Designing a nanobody against a Tat pathway signal sequence domain protein

An aspartate on a beta strand, set just beyond a valine and a phenylalanine, was the most distinctive residue of this site. It belonged to the target, a Tat pathway signal sequence domain protein from Alphaproteobacteria.

Target sequence: MLTRLSPYSPLSFALALFASATSSQAQDAAADVMLELNRVDQIDTACRLTFMARNGLAEDIGSFALETVLIDAEGRVAQLTVFDFGALPAGTPRVRQFDLAELRCDTLGRVLINGVAECAGPVDCAERLRFETRTELELIG

Starting nanobody: QVQLVESGGGLVQPGRSLRLSCAASGYISSINSMAWYRQAPGKQRELVASILSSGGTVYADSVKGRFTISRDNGKNTVYLQMNSLKPEDTAVYYCNVKASGYWGQGTQVTVSS

Every structure and binding outcome here was predicted from a computed model, and none was measured. Residues were numbered sequentially along each chain, without an antibody scheme, which made that aspartate target Asp84. Each round mutated the parent sequence, meaning the best binder so far.

1. S53F replaced a CDR2 serine in the starting binder, which had no reliable placement on the target. Predicted binding deteriorated versus the parent sequence. The variant could not be placed reliably either, so no contact explained the result, and the mutation was dropped.

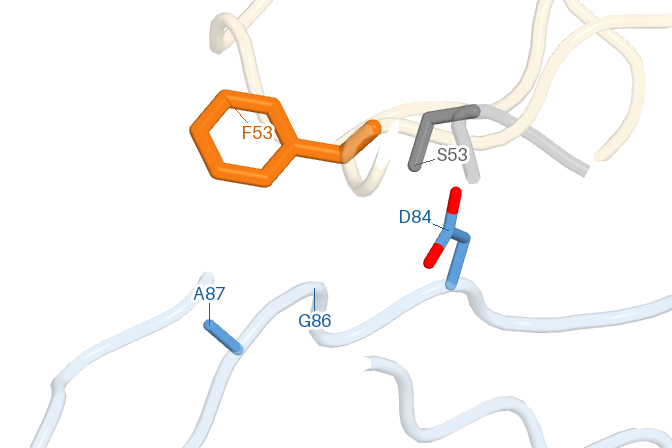
S53F is shown near target Asp84, Gly86 and Ala87, with the old side chain gray, the new one orange and target residues blue. Only one of the repeated predictions is pictured each time, with dashes for its possible hydrogen bonds; the description keeps to bonds found in a majority of the models.

2. S50H and V58W in CDR2 came with G101L in CDR3, all at positions with no defined contacts yet. The variant's predicted affinity increased greatly, and it became the parent sequence. His50 lay against target Val82, Trp58 covered target Glu67, Leu80 and Val82, and Leu101 met target Asp99. Larger side chains plausibly anchored the binder by burying nonpolar surface, though no single mutation could be credited.

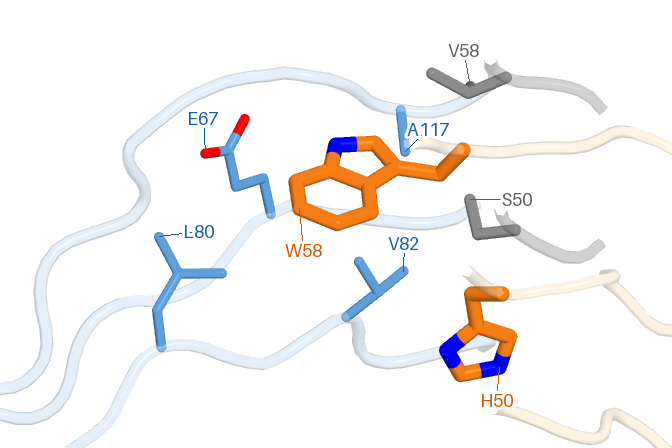
V58W and S50H are shown with target Glu67, Leu80, Val82 and Ala117.

3. S33A, H50S and W58Y altered a CDR1 serine resting on target Asp84 and the two CDR2 residues over target Val82. In the model, this binder fell far short of the parent sequence and was discarded. Ala33 still met Asp84, and Tyr58 kept the packing while hydrogen bonding to target Glu67, but Ser50 lost contact. Thinner cover of the hydrophobic patch was one possible cause.

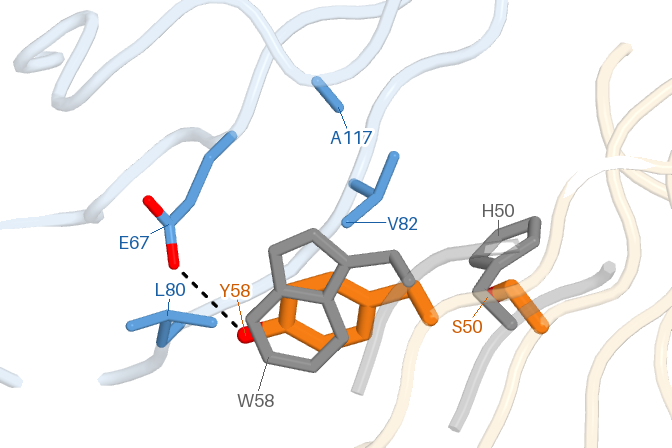
W58Y and H50S are shown with target Glu67, Leu80, Val82 and Ala117.

4. K98G removed a CDR3 lysine that only grazed target Phe98. It was predicted to benefit binding and was carried forward. Gly98 formed a backbone-to-backbone hydrogen bond with target Asp99. Shedding a long, little-used side chain probably let the loop approach the target strand.

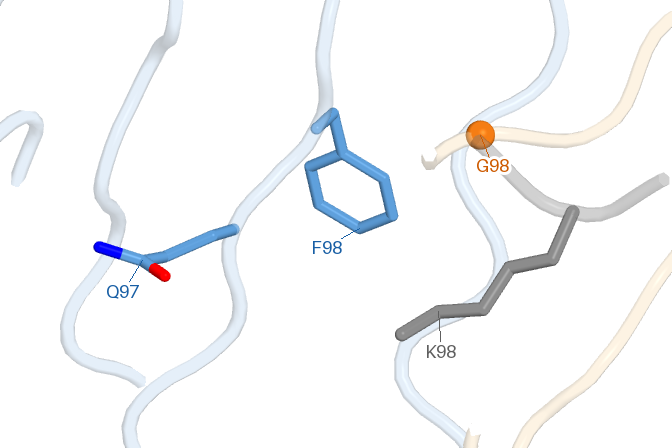
K98G is shown beside target Gln97 and Phe98.

5. S53Y and S54T replaced CDR2 serines that hydrogen bonded to target Asp84 and Glu118, respectively, while L101G removed a leucine touching target Ile43, Thr45, Ala46 and Asp99. Computed binding deteriorated sharply, and the parent sequence stood. All three new residues made only glancing contact. Losing small hydroxyl donors well placed for the carboxylates was a likely cost, although the mutations were not separated.

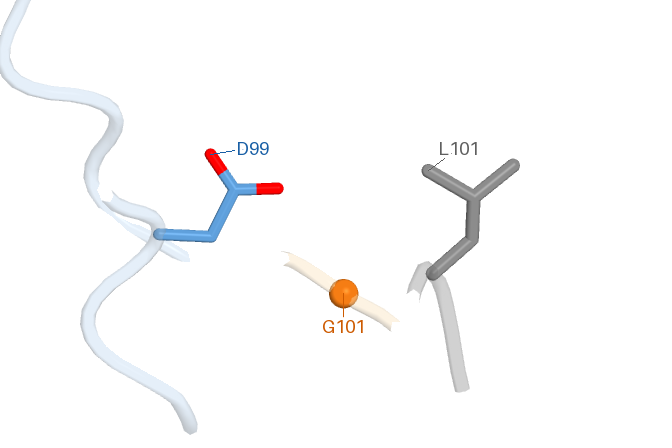
L101G is shown near target Asp99, with the old binder laid onto the new pose.

6. L52R, S53E and L101F changed a CDR2 leucine lying on target Ala65, Asp84 and Glu118, the serine bonded to Asp84, and the CDR3 leucine beside target Asp99. Predicted affinity decreased greatly, and none was kept. The variant found no dependable pose, leaving no contacts to interpret. Glutamate near Asp84 might have brought charge repulsion.

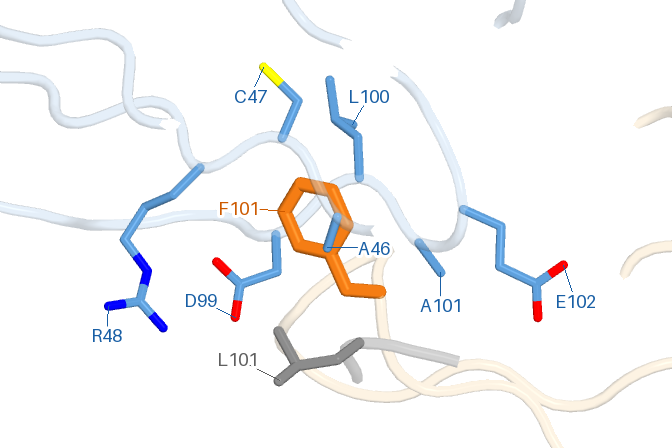
L101F is shown near target Ala46, Asp99 and Ala101, with the variant laid onto the earlier design's pose.

7. H50N, N96T and A99G replaced the histidine on target Val82 and two CDR3 residues that brushed target Ala101 and Asp99, respectively. This binder outperformed the parent sequence in predicted binding and replaced it. Asn50 stayed on Val82, Thr96 made no lasting contact, and Gly99 skimmed the target strands. Nearby, binder Ser100 gained packing and a hydrogen bond at target Asp99, while Leu101 shifted from Asp99 to target Gln79. The gain may have come from CDR3 settling differently as a whole.

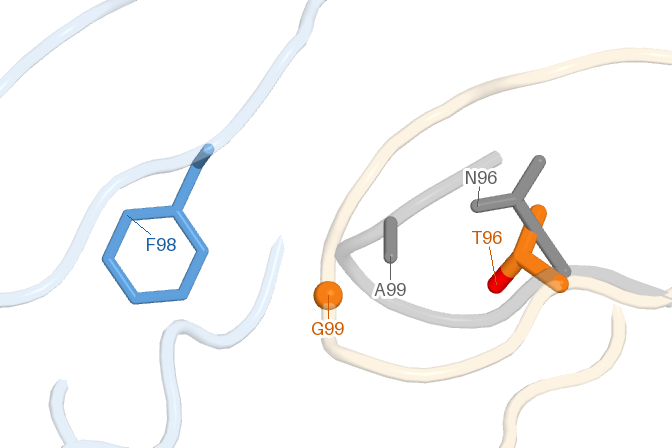
A99G and N96T are shown with target Phe98, with the old binder laid onto the new pose.

8. I31W enlarged a CDR1 isoleucine nestled against target Asp84, Gly86 and Arg96. It was predicted to be strongly detrimental and was rejected. Trp31 held no stable contact, and binder Leu47 also left target Leu80. The indole was probably too large for a spot that suited a compact aliphatic group.

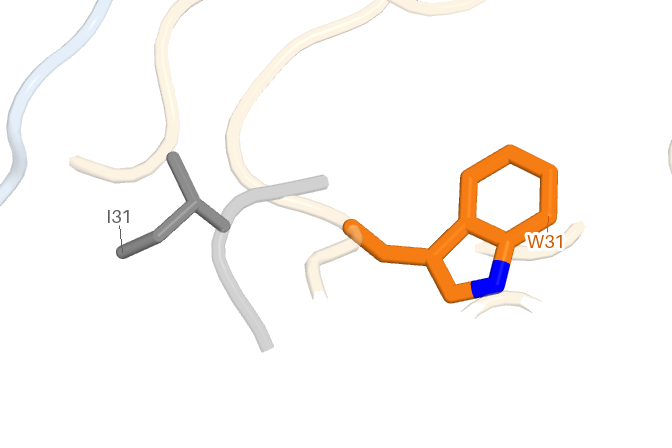
I31W is shown with the old binder laid onto the new pose and no target residue close enough to draw.

9. W58Y, now alone, replaced the tryptophan that covered target Glu67, Leu80 and Val82 and hydrogen bonded to Glu67. Modelled binding deteriorated steeply, so tryptophan stayed. Tyr58 made no persistent contact here. Since tyrosine had kept its contacts in round 3 and that variant also fared badly, the broad indole surface seemed to offer something a smaller ring could not.

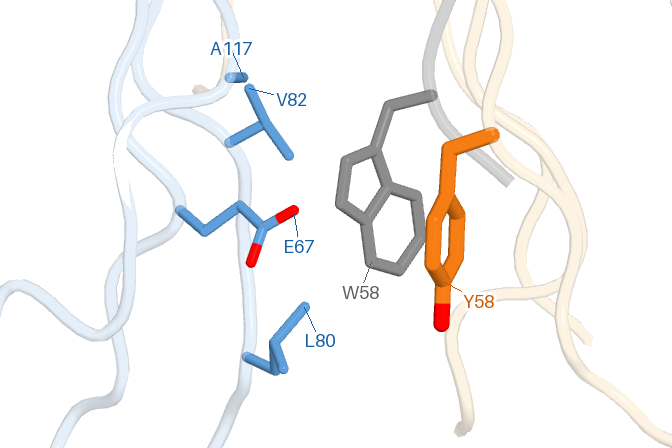
W58Y is shown with target Glu67, Leu80, Val82 and Ala117.

10. L101G removed a leucine that leaned on target Gln79 and Leu100 and made backbone hydrogen bonds with target Asp99 and Ala101. Predicted affinity was roughly maintained, and the parent sequence was retained. Gly101 kept the bond to Asp99, binder Gly99 added another, and framework Arg45 gained a salt bridge with target Glu102. These gains may have offset the lost contacts, making the leucine side chain dispensable here.

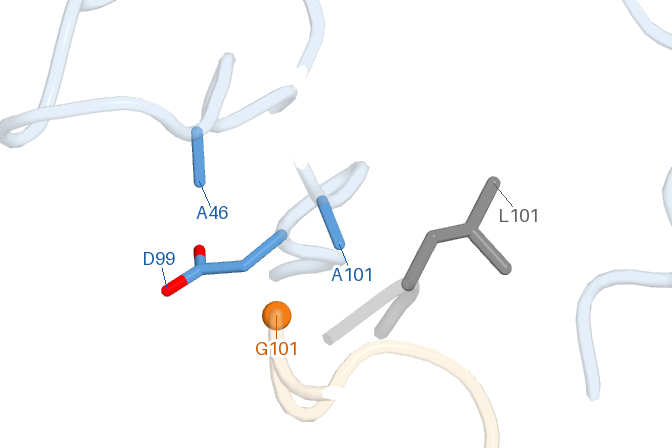
L101G is shown with target Ala46, Asp99 and Ala101, with the old binder laid onto the new pose.

11. S29V changed a CDR1 serine that had no regular contact with the target. The resulting binder was predicted to underperform the parent sequence by a wide margin and was set aside. Val29 also stayed clear of the target, but binder Ile31 lost its packing against target Asp84 and Arg96. A beta-branched residue may have reshaped the loop and displaced its neighbour.

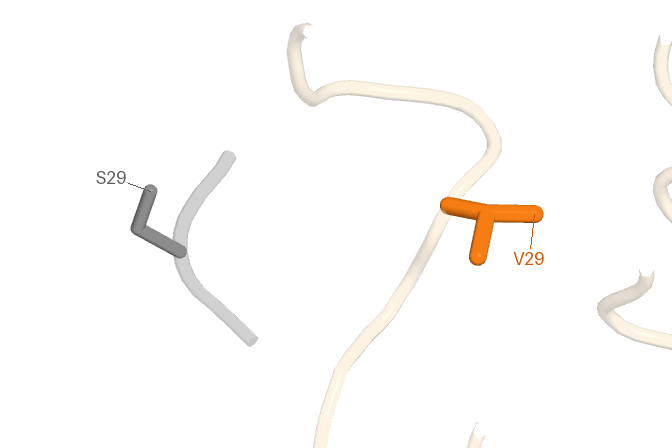
S29V is shown with the old binder laid onto the new pose and no target residue near enough to draw.

12. S53M, G99F and Y102A replaced the serine bonded to target Asp84, the glycine skimming the strands, and a CDR3 tyrosine that lay on target Ala46, Asp99 and Ala101 and hydrogen bonded to Asp99. Together they were predicted to harm binding and were dropped. Met53 kept only the backbone hydrogen bond and some packing at Asp84, Phe99 scarcely reached Asp99, and Ala102 touched target Glu102. Removing hydroxyl partners from both aspartates plausibly contributed.

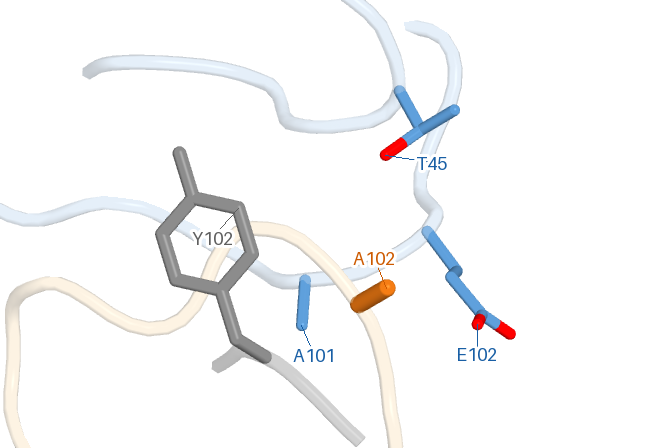
Y102A is shown with target Thr45, Ala101 and Glu102, with the old binder laid onto the new pose.

13. S33D, S100G and L101G altered the CDR1 serine against target Asp84 and two CDR3 residues bonded to target Asp99. Predicted binding deteriorated, leaving the parent sequence in place. Asp33 put a negative charge close to Asp84, and both glycines made only faint contact. Repulsion and a looser CDR3 could each have played a part.

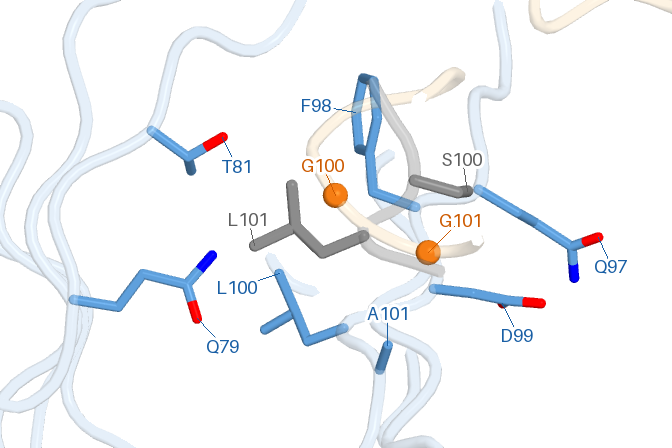
L101G and S100G are shown with target Gln79, Thr81 and Gln97 through Ala101.

14. S53R, S100H and L101V changed the CDR2 serine bonded to target Asp84 and the same CDR3 pair at target Asp99. Computed affinity decreased greatly, and the variant was discarded. Arg53 lost the side-chain hydrogen bond and sat near the like charge of target Arg96. His100 bonded to target Thr81 instead, and Val101 touched Asp99 without the backbone pairing. Adding positive charge near an aspartate can fail when an arginine lies nearby, which may have been part of the problem.

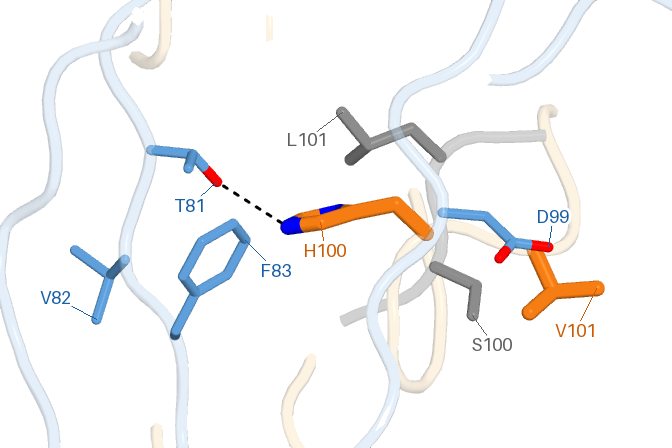
L101V and S100H are shown with target Thr81, Val82, Phe83 and Asp99, with the old binder laid onto the new pose.

15. S100G alone removed the serine that pressed against target Asp99 and hydrogen bonded to its backbone. This binder underperformed the parent sequence in predicted binding and was not kept. Gly100 hardly met Asp99, and binder Ile31 and Asn50 lost packing too. A new backbone bond from binder Gly99 to Asp99 apparently could not replace the serine's hold.

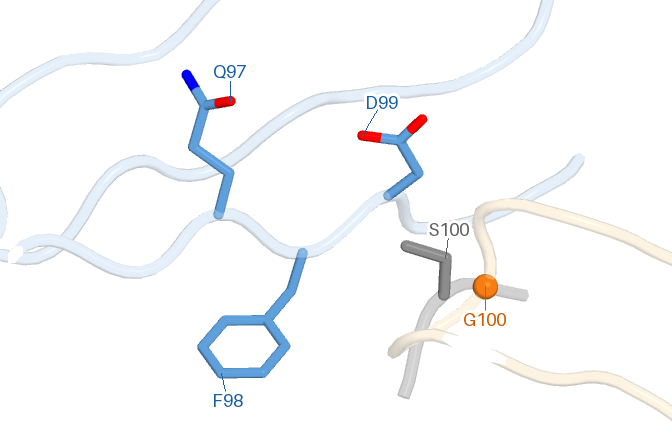
S100G is shown beside target Gln97, Phe98 and Asp99.

16. S53N, G99D and Y102P replaced the serine at target Asp84, the glycine near target Phe98 and the tyrosine over target Asp99. The combination was predicted to be detrimental and was rejected. Asp99 of the binder made a salt bridge with target Arg96 and touched Phe98, but Asn53 kept only the backbone bond, and Pro102 lost contact. Binder Leu101 also lost its backbone bond to target Asp99. These losses probably outweighed the new charge pair.

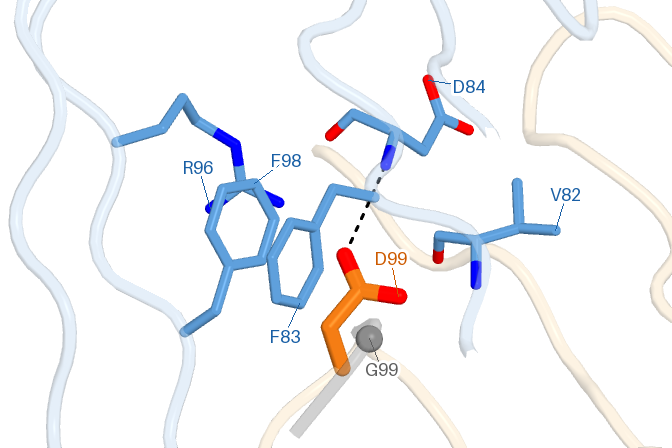
G99D is shown with target Val82, Phe83, Asp84, Arg96 and Phe98.

17. N50I replaced the CDR2 asparagine resting on target Val82. Modelled binding deteriorated, and asparagine stayed. Ile50 still touched Val82, but binder Trp58 lost its hydrogen bond to target Glu67, and Ser100 lost its hold on target Asp99. Although isoleucine suited valine chemically, its branched shape may have nudged the surrounding interface.

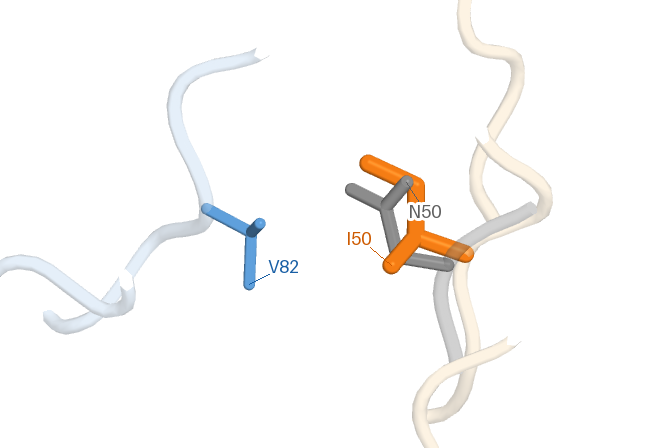
N50I is shown beside target Val82.

The best design overall came from round 7. It carried S50N, V58W, N96T, K98G, A99G and G101L, had a confidently modelled interface, and was predicted to bind far better than the start.

Final sequence: QVQLVESGGGLVQPGRSLRLSCAASGYISSINSMAWYRQAPGKQRELVANILSSGGTWYADSVKGRFTISRDNGKNTVYLQMNSLKPEDTAVYYCTVGGSLYWGQGTQVTVSS

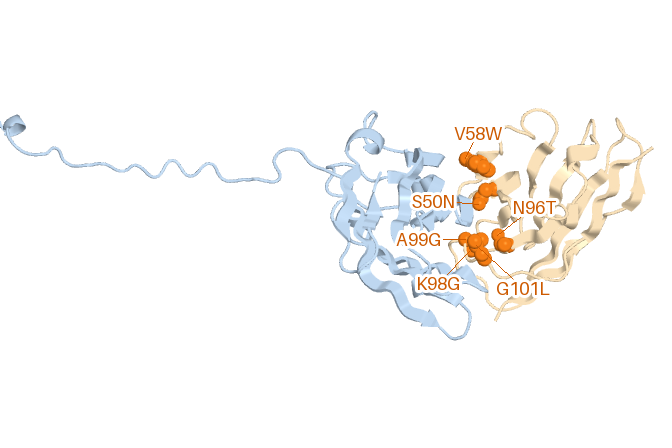
The whole final complex is shown with the target pale blue, the binder pale orange and the side chains that differ from the start as orange spheres.

The predictions favored a binder that covered the target's hydrophobic patch and offered neutral hydrogen bond donors to the acids around it. Over target Leu80 and Val82, they favored tryptophan at binder position 58, also bonded to target Glu67, with asparagine preferred to isoleucine at 50. Framework Tyr37, Arg45 and Leu47 added contacts along target Gln79 to Thr81. Around target Asp84 and Glu118, the favored binder had aliphatic Ile31 and Leu52 and small serines at 33, 53 and 54, though most of these were tested there only in combinations. Along target Asp99, it had glycine at 98, serine at 100 and tyrosine at 102, while position 101 seemed to act mainly through its backbone.

The predictions disfavored tryptophan at binder position 31, tyrosine at 58, glycine at 100 and valine at the noncontacting position 29. With less certainty, they also argued against placing negative charge beside target Asp84 or positive charge beside target Arg96.